Changing a minibinder for an aldo/keto reductase family protein, one design at a time

The target is a predicted oxidoreductase of the aldo/keto reductase family, from Eggerthellaceae.

Target sequence: MRPDLESTPKLGFGCMRLPLLDPADQQSIDLAQLEQMVDAFLEGGGTYFDTAFVYHEGASEKALGQALVARHPRESFTIATKCLAWAIGSAEEAKSNLGTSLERLGTDYIDFYLLHNVGGPRTAKFDEYGMWDFVREQKAAGRIRNWGFSMHDGPRRSTRCSRRTPTPTSCSCR

Starting minibinder sequence: MFIIIDGNITILYYDKDGNKYVFVFLRDGDDIKVDVFDKDDDNELVFSAEAKSDEELVEKIREFLDQ

Folding the sequences together gives this model.
């Protein structure tokens, strides 16, 4: 009996470590190989693609735009991308990330948009920069279909980060 | 539906067919848990599950959402 991939949904196509033409250049994504990988993933029944504003110094989103979005019907796949707390230094910069991601990807909407915190004391930035109201506004405008918040706790930081919730008008975290 | 379960805590605001949910994912090693709250019903807990892999958890969530 072959492994039954039809009974187990494929989780997704990750774009954090894409093939490179030059291993020393994070932006040197091998587009021809990426196109083959994307097509194979879709042919195997996968539909979910994950990238982020900072992956490959921005080239990940651009390459996915060319290899996936420009080549396949937009409604046949799902794109997730992220705004990372460590990579933003102002409210204006934080809010500009979505437009840049949309332009790089060549699409007018993102299916899942994550406000993501990885380590350090950066969790409060999303509060400070007004990002909770921002993502709700962008969802109402149709540029984001679903949004979320995620974090990786570092040592000692996890007990503090749980004190910050997304907007006070949503449900409480448990 | 497929979803990224990123980090050891992920909170997702998700609409399905006009129904608004909040998913709270917790990861502890290979153990992954989800609680689903119905925002349209005073944030009532309407589903919970655990799994040993993201794929298993997503399938349980899909079964819940398709009911």
């Amino acid at each position: 009996m072959r492994p039954d991939l039809e009974s187990t949904p494929k989780l997704g196509f990750g774009c954090m470590r894409l093939p490179l033409l030059d291993p020393a250049d994070q932006q040197s994504i091998d587009l021809a190989q990426l196109e083959q990988m994307v097509d194979a993933f879709l042919e195997g029944g996968g539909t979910y693609f994950d990238t982020a504003f900072v992956y490959h110094e921005g080239a990940s989103e651009k390459a996915l735009g060319q290899a996936l979005v420009a080549r396949h019907p937009r409604e046949s796949f799902t794109i997730a991308t992220k705004c990372l707390a460590w990579a933003i230094g102002s409210a204006e910069e934080a809010k500009s990330n979505l437009g840049t991601s949309l332009e790089r990807l060549g699409t007018d909407y993102i299916d899942f948009y994550l406000l993501h915190n990885v380590g350090g004391p950066r969790t409060a930035k999303f509060d400070e920069y007004g990002m909770w109201d921002f993502v709700r506004e962008q969802k109402a405008a149709g540029r984001i279909r679903n949004w979320g918040f995620s974090m990786h706790d570092g040592p000692r930081r996890s007990t503090r980060c749980s004190r910050r919730t997304p907007t006070p008008t949503s449900c409480s975290c448990r | 539906m497929f979803i990224i379960i990123d980090g050891n805590i992920t909170i997702l605001y998700y609409d399905k067919d006009g129904n608004k949910y909040v998913f709270v994912f917790l990861r502890d090693g290979d153990d992954i848990k989800v609680d689903v709250f119905d925002k349209d019903d005073d944030n009532e807990l309407v589903f919970s599950a655990e799994a040993k892999s993201d794929e298993e958890l997503v399938e349980k969530i899909r079964e819940f959402l398709d009911q």

Everything below, the structures as well as the gains and losses in binding, came out of computation, and none of it was measured at the bench.

The first design carried L12V/F37Q. In the starting binder, the baseline at this point, L12 sat on strand 1 and packed against the target's F112, while F37, on strand 3, had no lasting contact with the target. The design underperformed the baseline in silico, so the baseline stayed as it was. The model could not place the new binder reliably. Valine is smaller than leucine and branches closer to the backbone, so it may have covered F112 less well, but F37Q changed too and the two effects cannot be separated.

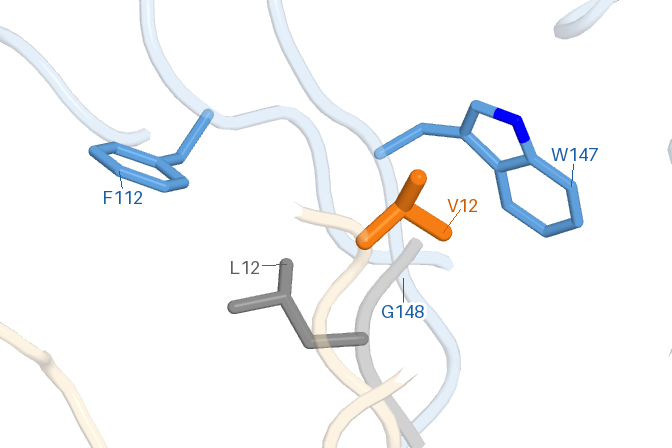
Close-up of L12V near target residues F112, W147 and G148, with the old side chain in gray, the new one in orange and the target in blue. Dashes in these pictures mark polar contacts in a single prediction; a bond that most other predictions lack is treated as absent in the text.

The next design made a single mutation, F2R. F2 lay in the loop at the start of the binder, where its ring packed against the target's L11 and Y48. Predicted affinity was lower than the baseline's, and no dependable placement emerged. A likely reason is that arginine put a positive charge where an aromatic ring had rested on a greasy leucine and a tyrosine.

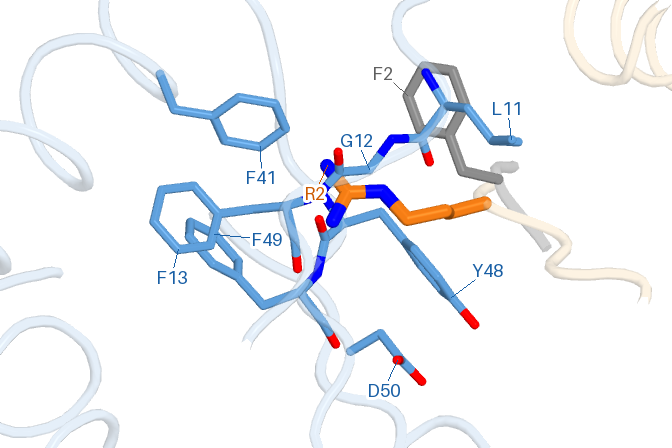
Close-up of F2R near target residues L11, Y48 and F49.

V22R came next, on strand 2. V22 had made no lasting contact with the target. The design was predicted to bind far more tightly than the baseline and replaced it, so R22 was carried forward. The binder shifted in its modelled pose, and R22 brushed the target's R164, T165 and S172. Those light contacts do not explain so large a gain, especially as R164 carries the same charge as the new arginine.

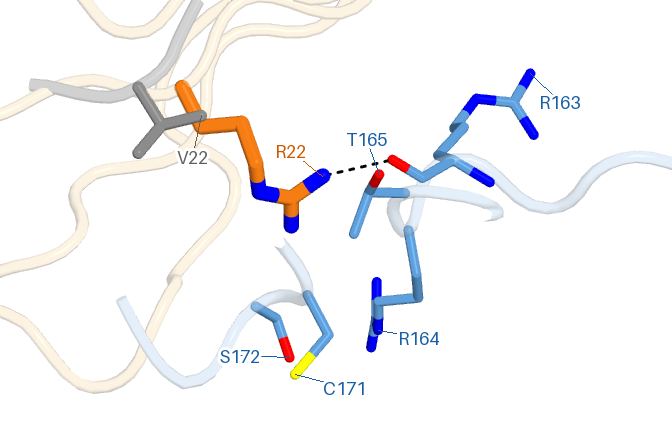
Close-up of V22R near target residues R164, T165 and S172.

On this new baseline, L12V was tried again, now as L12V/D35I. L12 still packed on the target's F112, and D35, on strand 3, had no steady contact with the target. The design underperformed by a wide margin in silico, without a trustworthy pose. Isoleucine replaced a charged side chain with a greasy one, which may have disturbed the binder itself, but the pair does not show which mutation did the harm.

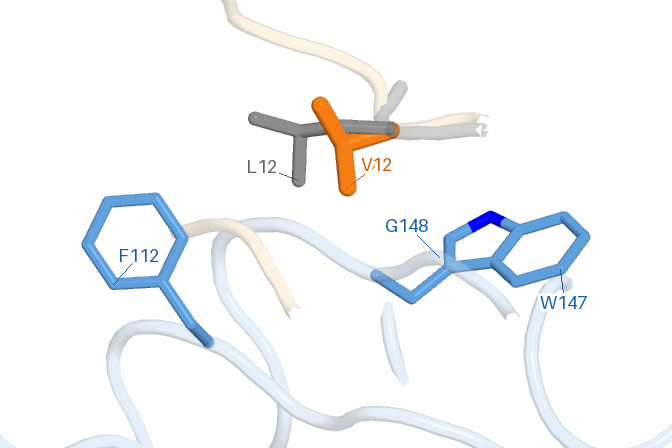
Close-up of L12V near target residues F112, W147 and G148.

The design after that combined F2V/D35M/F37M. F2 packed on the target's L11, G12 and Y48, D35 touched nothing steadily, and F37 only grazed the target's R164. Predicted affinity was much lower, and the model offered no pose worth trusting. Valine is smaller than phenylalanine and has no ring, so it probably filled the space by L11 and Y48 poorly. With three mutations at once, that remains only part of a possible answer.

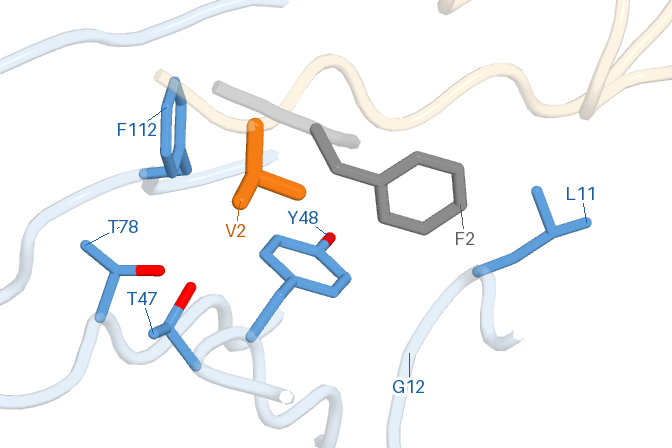
Close-up of F2V near target residues L11, G12 and Y48.

I9L/I11L/Y13F altered three neighbors on strand 1. The backbones of I9, I11 and Y13 formed hydrogen bonds with the backbones of the target's M151, F149 and W147, and each side chain packed on that same partner. Y13's side chain also formed a hydrogen bond to the backbone of the target's S170. This design was predicted to bind far more weakly than the baseline, its placement unresolved. Phenylalanine lacks tyrosine's hydroxyl and so could not keep the bond to S170, though the two leucines may have mattered as much.

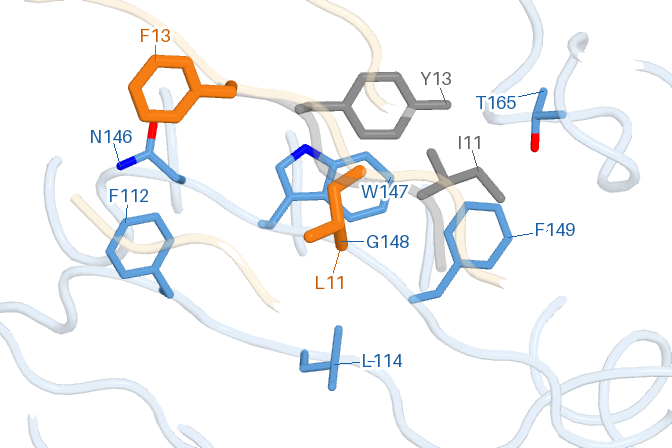
Close-up of Y13F and I11L near target residues W147, F149 and F112.

L12I/D66N followed. L12 packed on the target's F112, and D66, on helix 1, had no steady contact with the target. The design fell far short of the baseline in silico, again with no reliable pose. Isoleucine is as large as leucine, so lost bulk cannot be the reason here; its different branching may be, unless D66N was responsible.

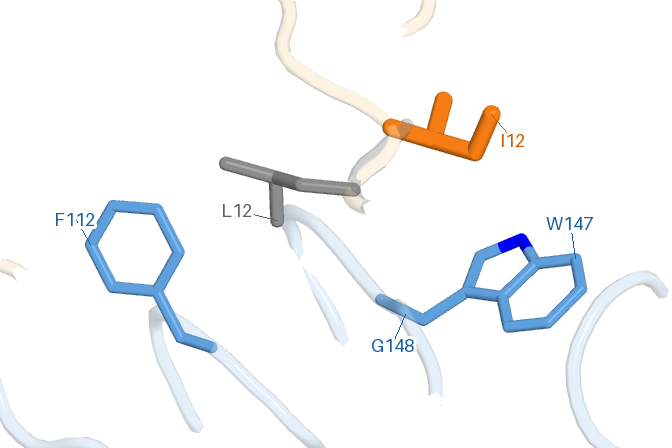
Close-up of L12I near target residues F112, W147 and G148.

I9M was then tested alone. I9 paired with the target's M151 through its backbone and packed on it with its side chain. The design underperformed the baseline in silico. M9 kept both contacts and also reached the target's F149 and C161, but elsewhere F2 lost its packing on L11 and Y48, and I11 lost its packing on F149. The new contacts probably did not make up for those losses.

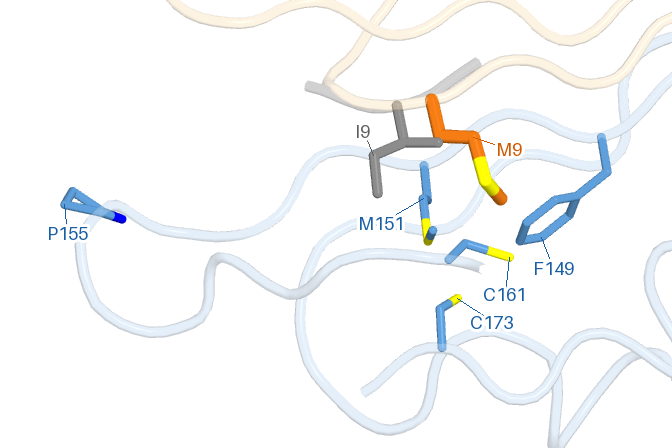
Close-up of I9M near target residues F149, M151 and C161.

Another single mutation, D35Y, returned to strand 3. D35 had no steady contact with the target. Predicted affinity was far lower, and the modelled placement was not dependable. Because D35 did not touch the target, the contacts do not account for the drop. Losing a negative charge to a bulky ring may have upset the binder's own structure.

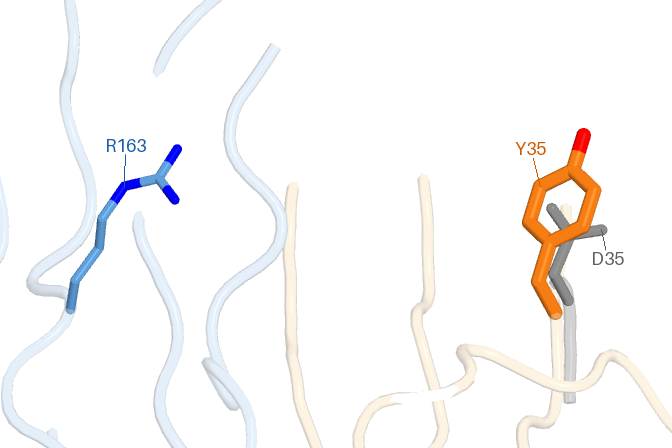
Close-up of D35Y near target residue R163.

F2V/F37H/K39H came next. F2 packed on the target's L11, G12 and Y48, while F37 and K39 only skimmed R164 and R174. The design was predicted to bind much more weakly than the baseline, with no settled pose. F2 had the most to lose, and valine again offered less surface than phenylalanine, but the trio does not isolate it.

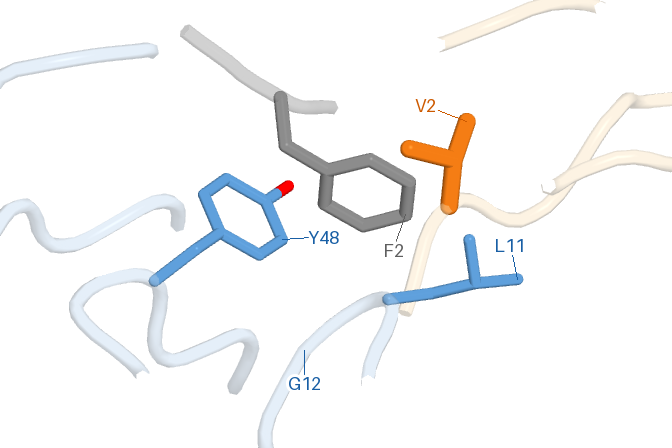
Close-up of F2V near target residues L11, G12 and Y48.

I9Q/Y14E/D28E mixed two interface positions with one outside it. I9 paired with and packed on the target's M151, Y14 packed on the target's F112 and N146, and D28, on strand 2, had no steady contact. In silico, this design trailed the baseline badly and found no convincing placement. Polar glutamine and charged glutamate both suit greasy neighbors poorly, but this design could not say which mattered more.

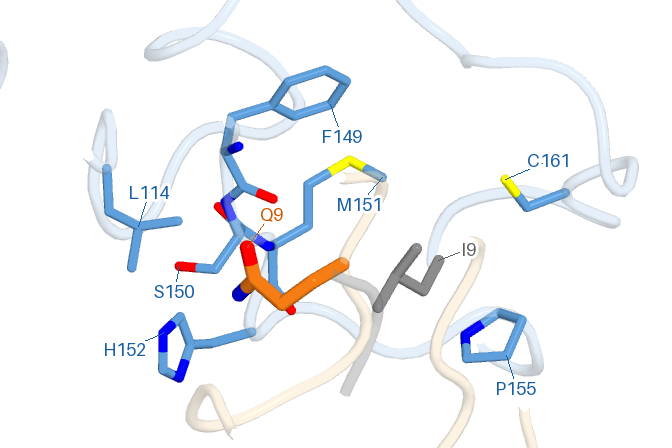
Close-up of I9Q near target residues F149, M151 and C161.

Y14E was next made by itself. In the baseline, Y14 lay against the target's F112 and N146. The mutation alone brought a much lower predicted affinity and no reliable pose, so it could have caused much of the previous design's loss. Glutamate probably failed because it set a negative charge against F112 in place of an aromatic ring.

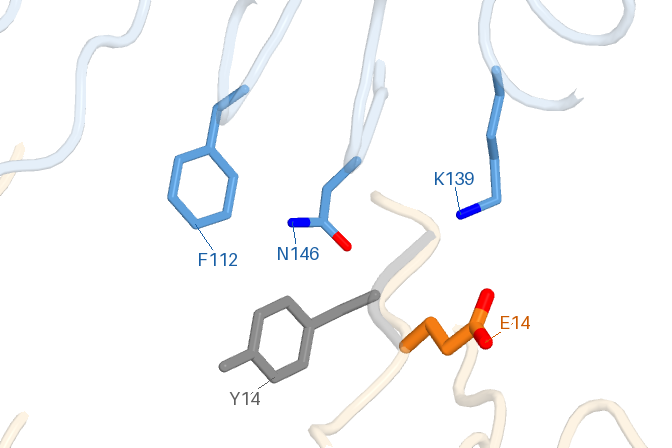
Close-up of Y14E near target residues F112, K139 and N146.

The design N8D/I11V/F37H followed. N8 paired with the target's M151 through its backbone, and its side chain formed a hydrogen bond to the backbone of H152. I11 paired with and packed on F149, and F37 grazed R164. The design outperformed the baseline in silico and became the new one, carrying all three mutations forward. The pose shifted: D8 kept its pairing with M151 while its side chain bonded to the backbone of D153 instead, V11 kept both contacts with F149, and H37 touched nothing steadily. With so little changed, the contacts do not explain the gain.

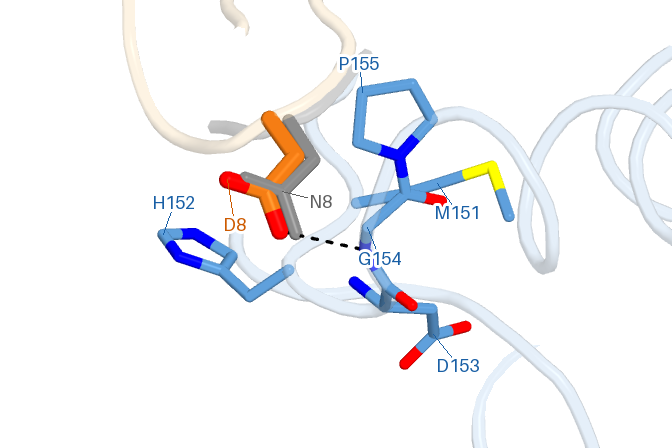
Close-up of N8D near target residues M151, H152 and D153.

F2H was tried on that baseline. F2 packed on the target's L11 and Y48. Predicted affinity was lower. In the shifted pose, H2 still packed on Y48 but no longer on L11, perhaps because histidine is smaller and more polar than phenylalanine.

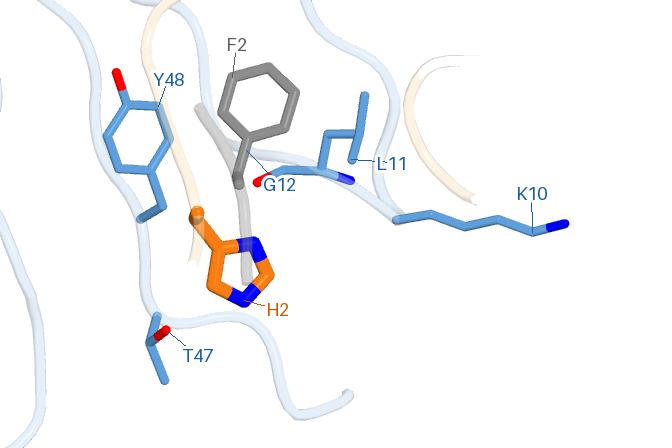
Close-up of F2H near target residues L11, G12 and Y48.

I4P/I9M paired a loop mutation with one on strand 1. I4 packed on the target's F112 and L114, and I9 paired with and packed on M151. The design was predicted to bind more tightly than the baseline, so P4 and M9 were both carried forward. After another shift in pose, P4 packed on Y48 as well as F112 and L114, and M9 added F149 while keeping M151. The wider greasy contact may have helped. I9M had lost on its own against an earlier baseline, so its value seems to depend on its surroundings.

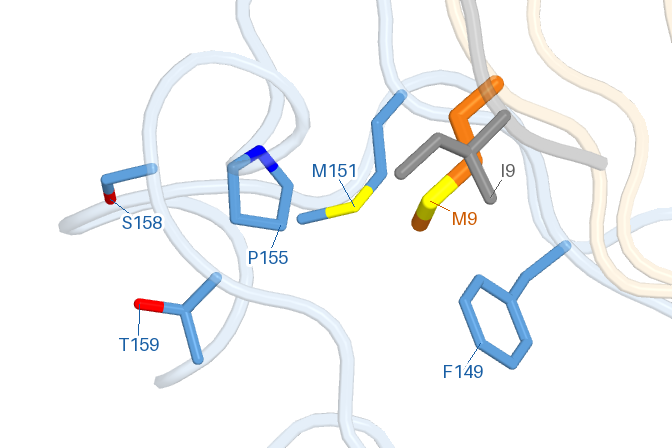
Close-up of I9M near target residues F149 and M151.

D6E/D17K altered two loop positions. D6's side chain formed hydrogen bonds with the target's H116 and S150 and packed on S150, while D17 had no steady contact. The design was predicted to bind far more weakly, without a believable pose. Glutamate keeps the negative charge but is longer, which may have spoiled the fit. D17K, which reversed a charge, could also have contributed.

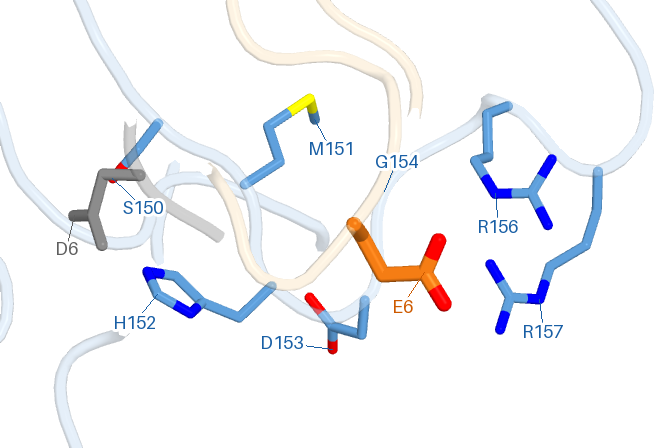
Close-up of D6E near target residues S150, M151 and H152.

F2H was then repeated on the current baseline, where F2 packed on the target's L11 and Y48. Predicted affinity was essentially unchanged, and the baseline kept F2. This time H2 held on to both L11 and Y48, which fits the idea that contact with L11 had mattered before.

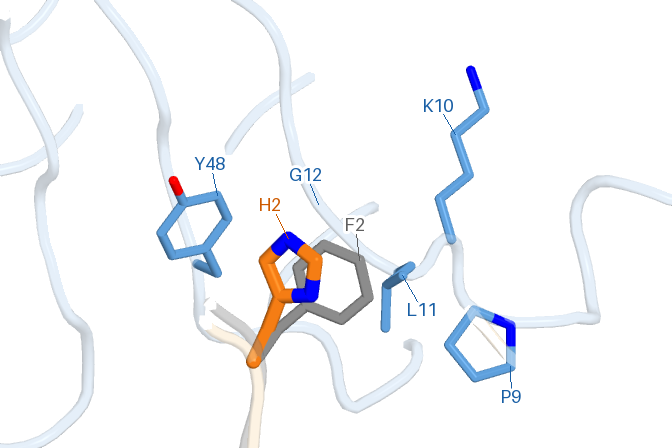
Close-up of F2H near target residues L11, G12 and Y48.

The best design overall was the one that introduced I4P/I9M, which also carried V22R and N8D/I11V/F37H. It was predicted to bind far more tightly than the starting binder, and its interface was modelled with confidence.

Final binder sequence: MFIPIDGDMTVLYYDKDGNKYRFVFLRDGDDIKVDVHDKDDDNELVFSAEAKSDEELVEKIREFLDQ

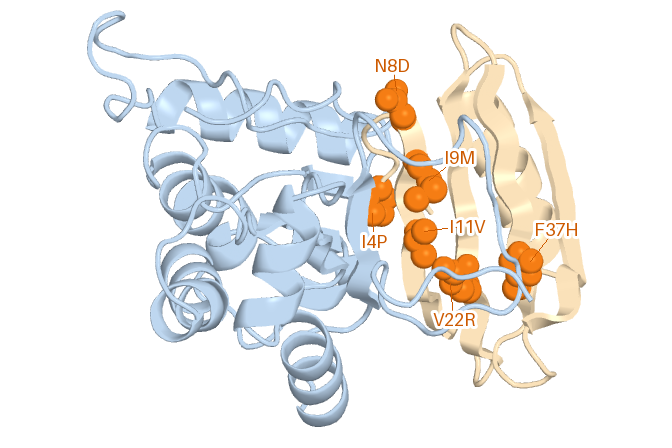
The whole final complex, with the target in pale blue, the binder in pale orange and the side chains that differ from the start as orange spheres.

For this target, the predictions favored a binder whose first strand pairs with the target's W147, F149 and M151 through the backbones of Y13, V11 and M9, with D8 also pairing with M151. Around that pairing, they favored greasy side chains: P4 against Y48, F112 and L114, and M9 against F149 and M151, though these two were adopted together. Position 2 called for an aromatic ring that reaches both L11 and Y48; phenylalanine did so throughout, and histidine matched it only in the last setting. Position 14 called for tyrosine against F112 and N146, and a negative charge there is best avoided. Leucine at 12 looked preferable to valine or isoleucine, but neither was tested alone. Aspartate at 6, bonded to H116 and S150, also seems worth keeping, with the same doubt. D15 formed a salt bridge with the target's K139 and was never varied. Away from the main contacts, R22 brought a large predicted gain and D35Y a large predicted loss, so positions that barely meet the target still deserve care.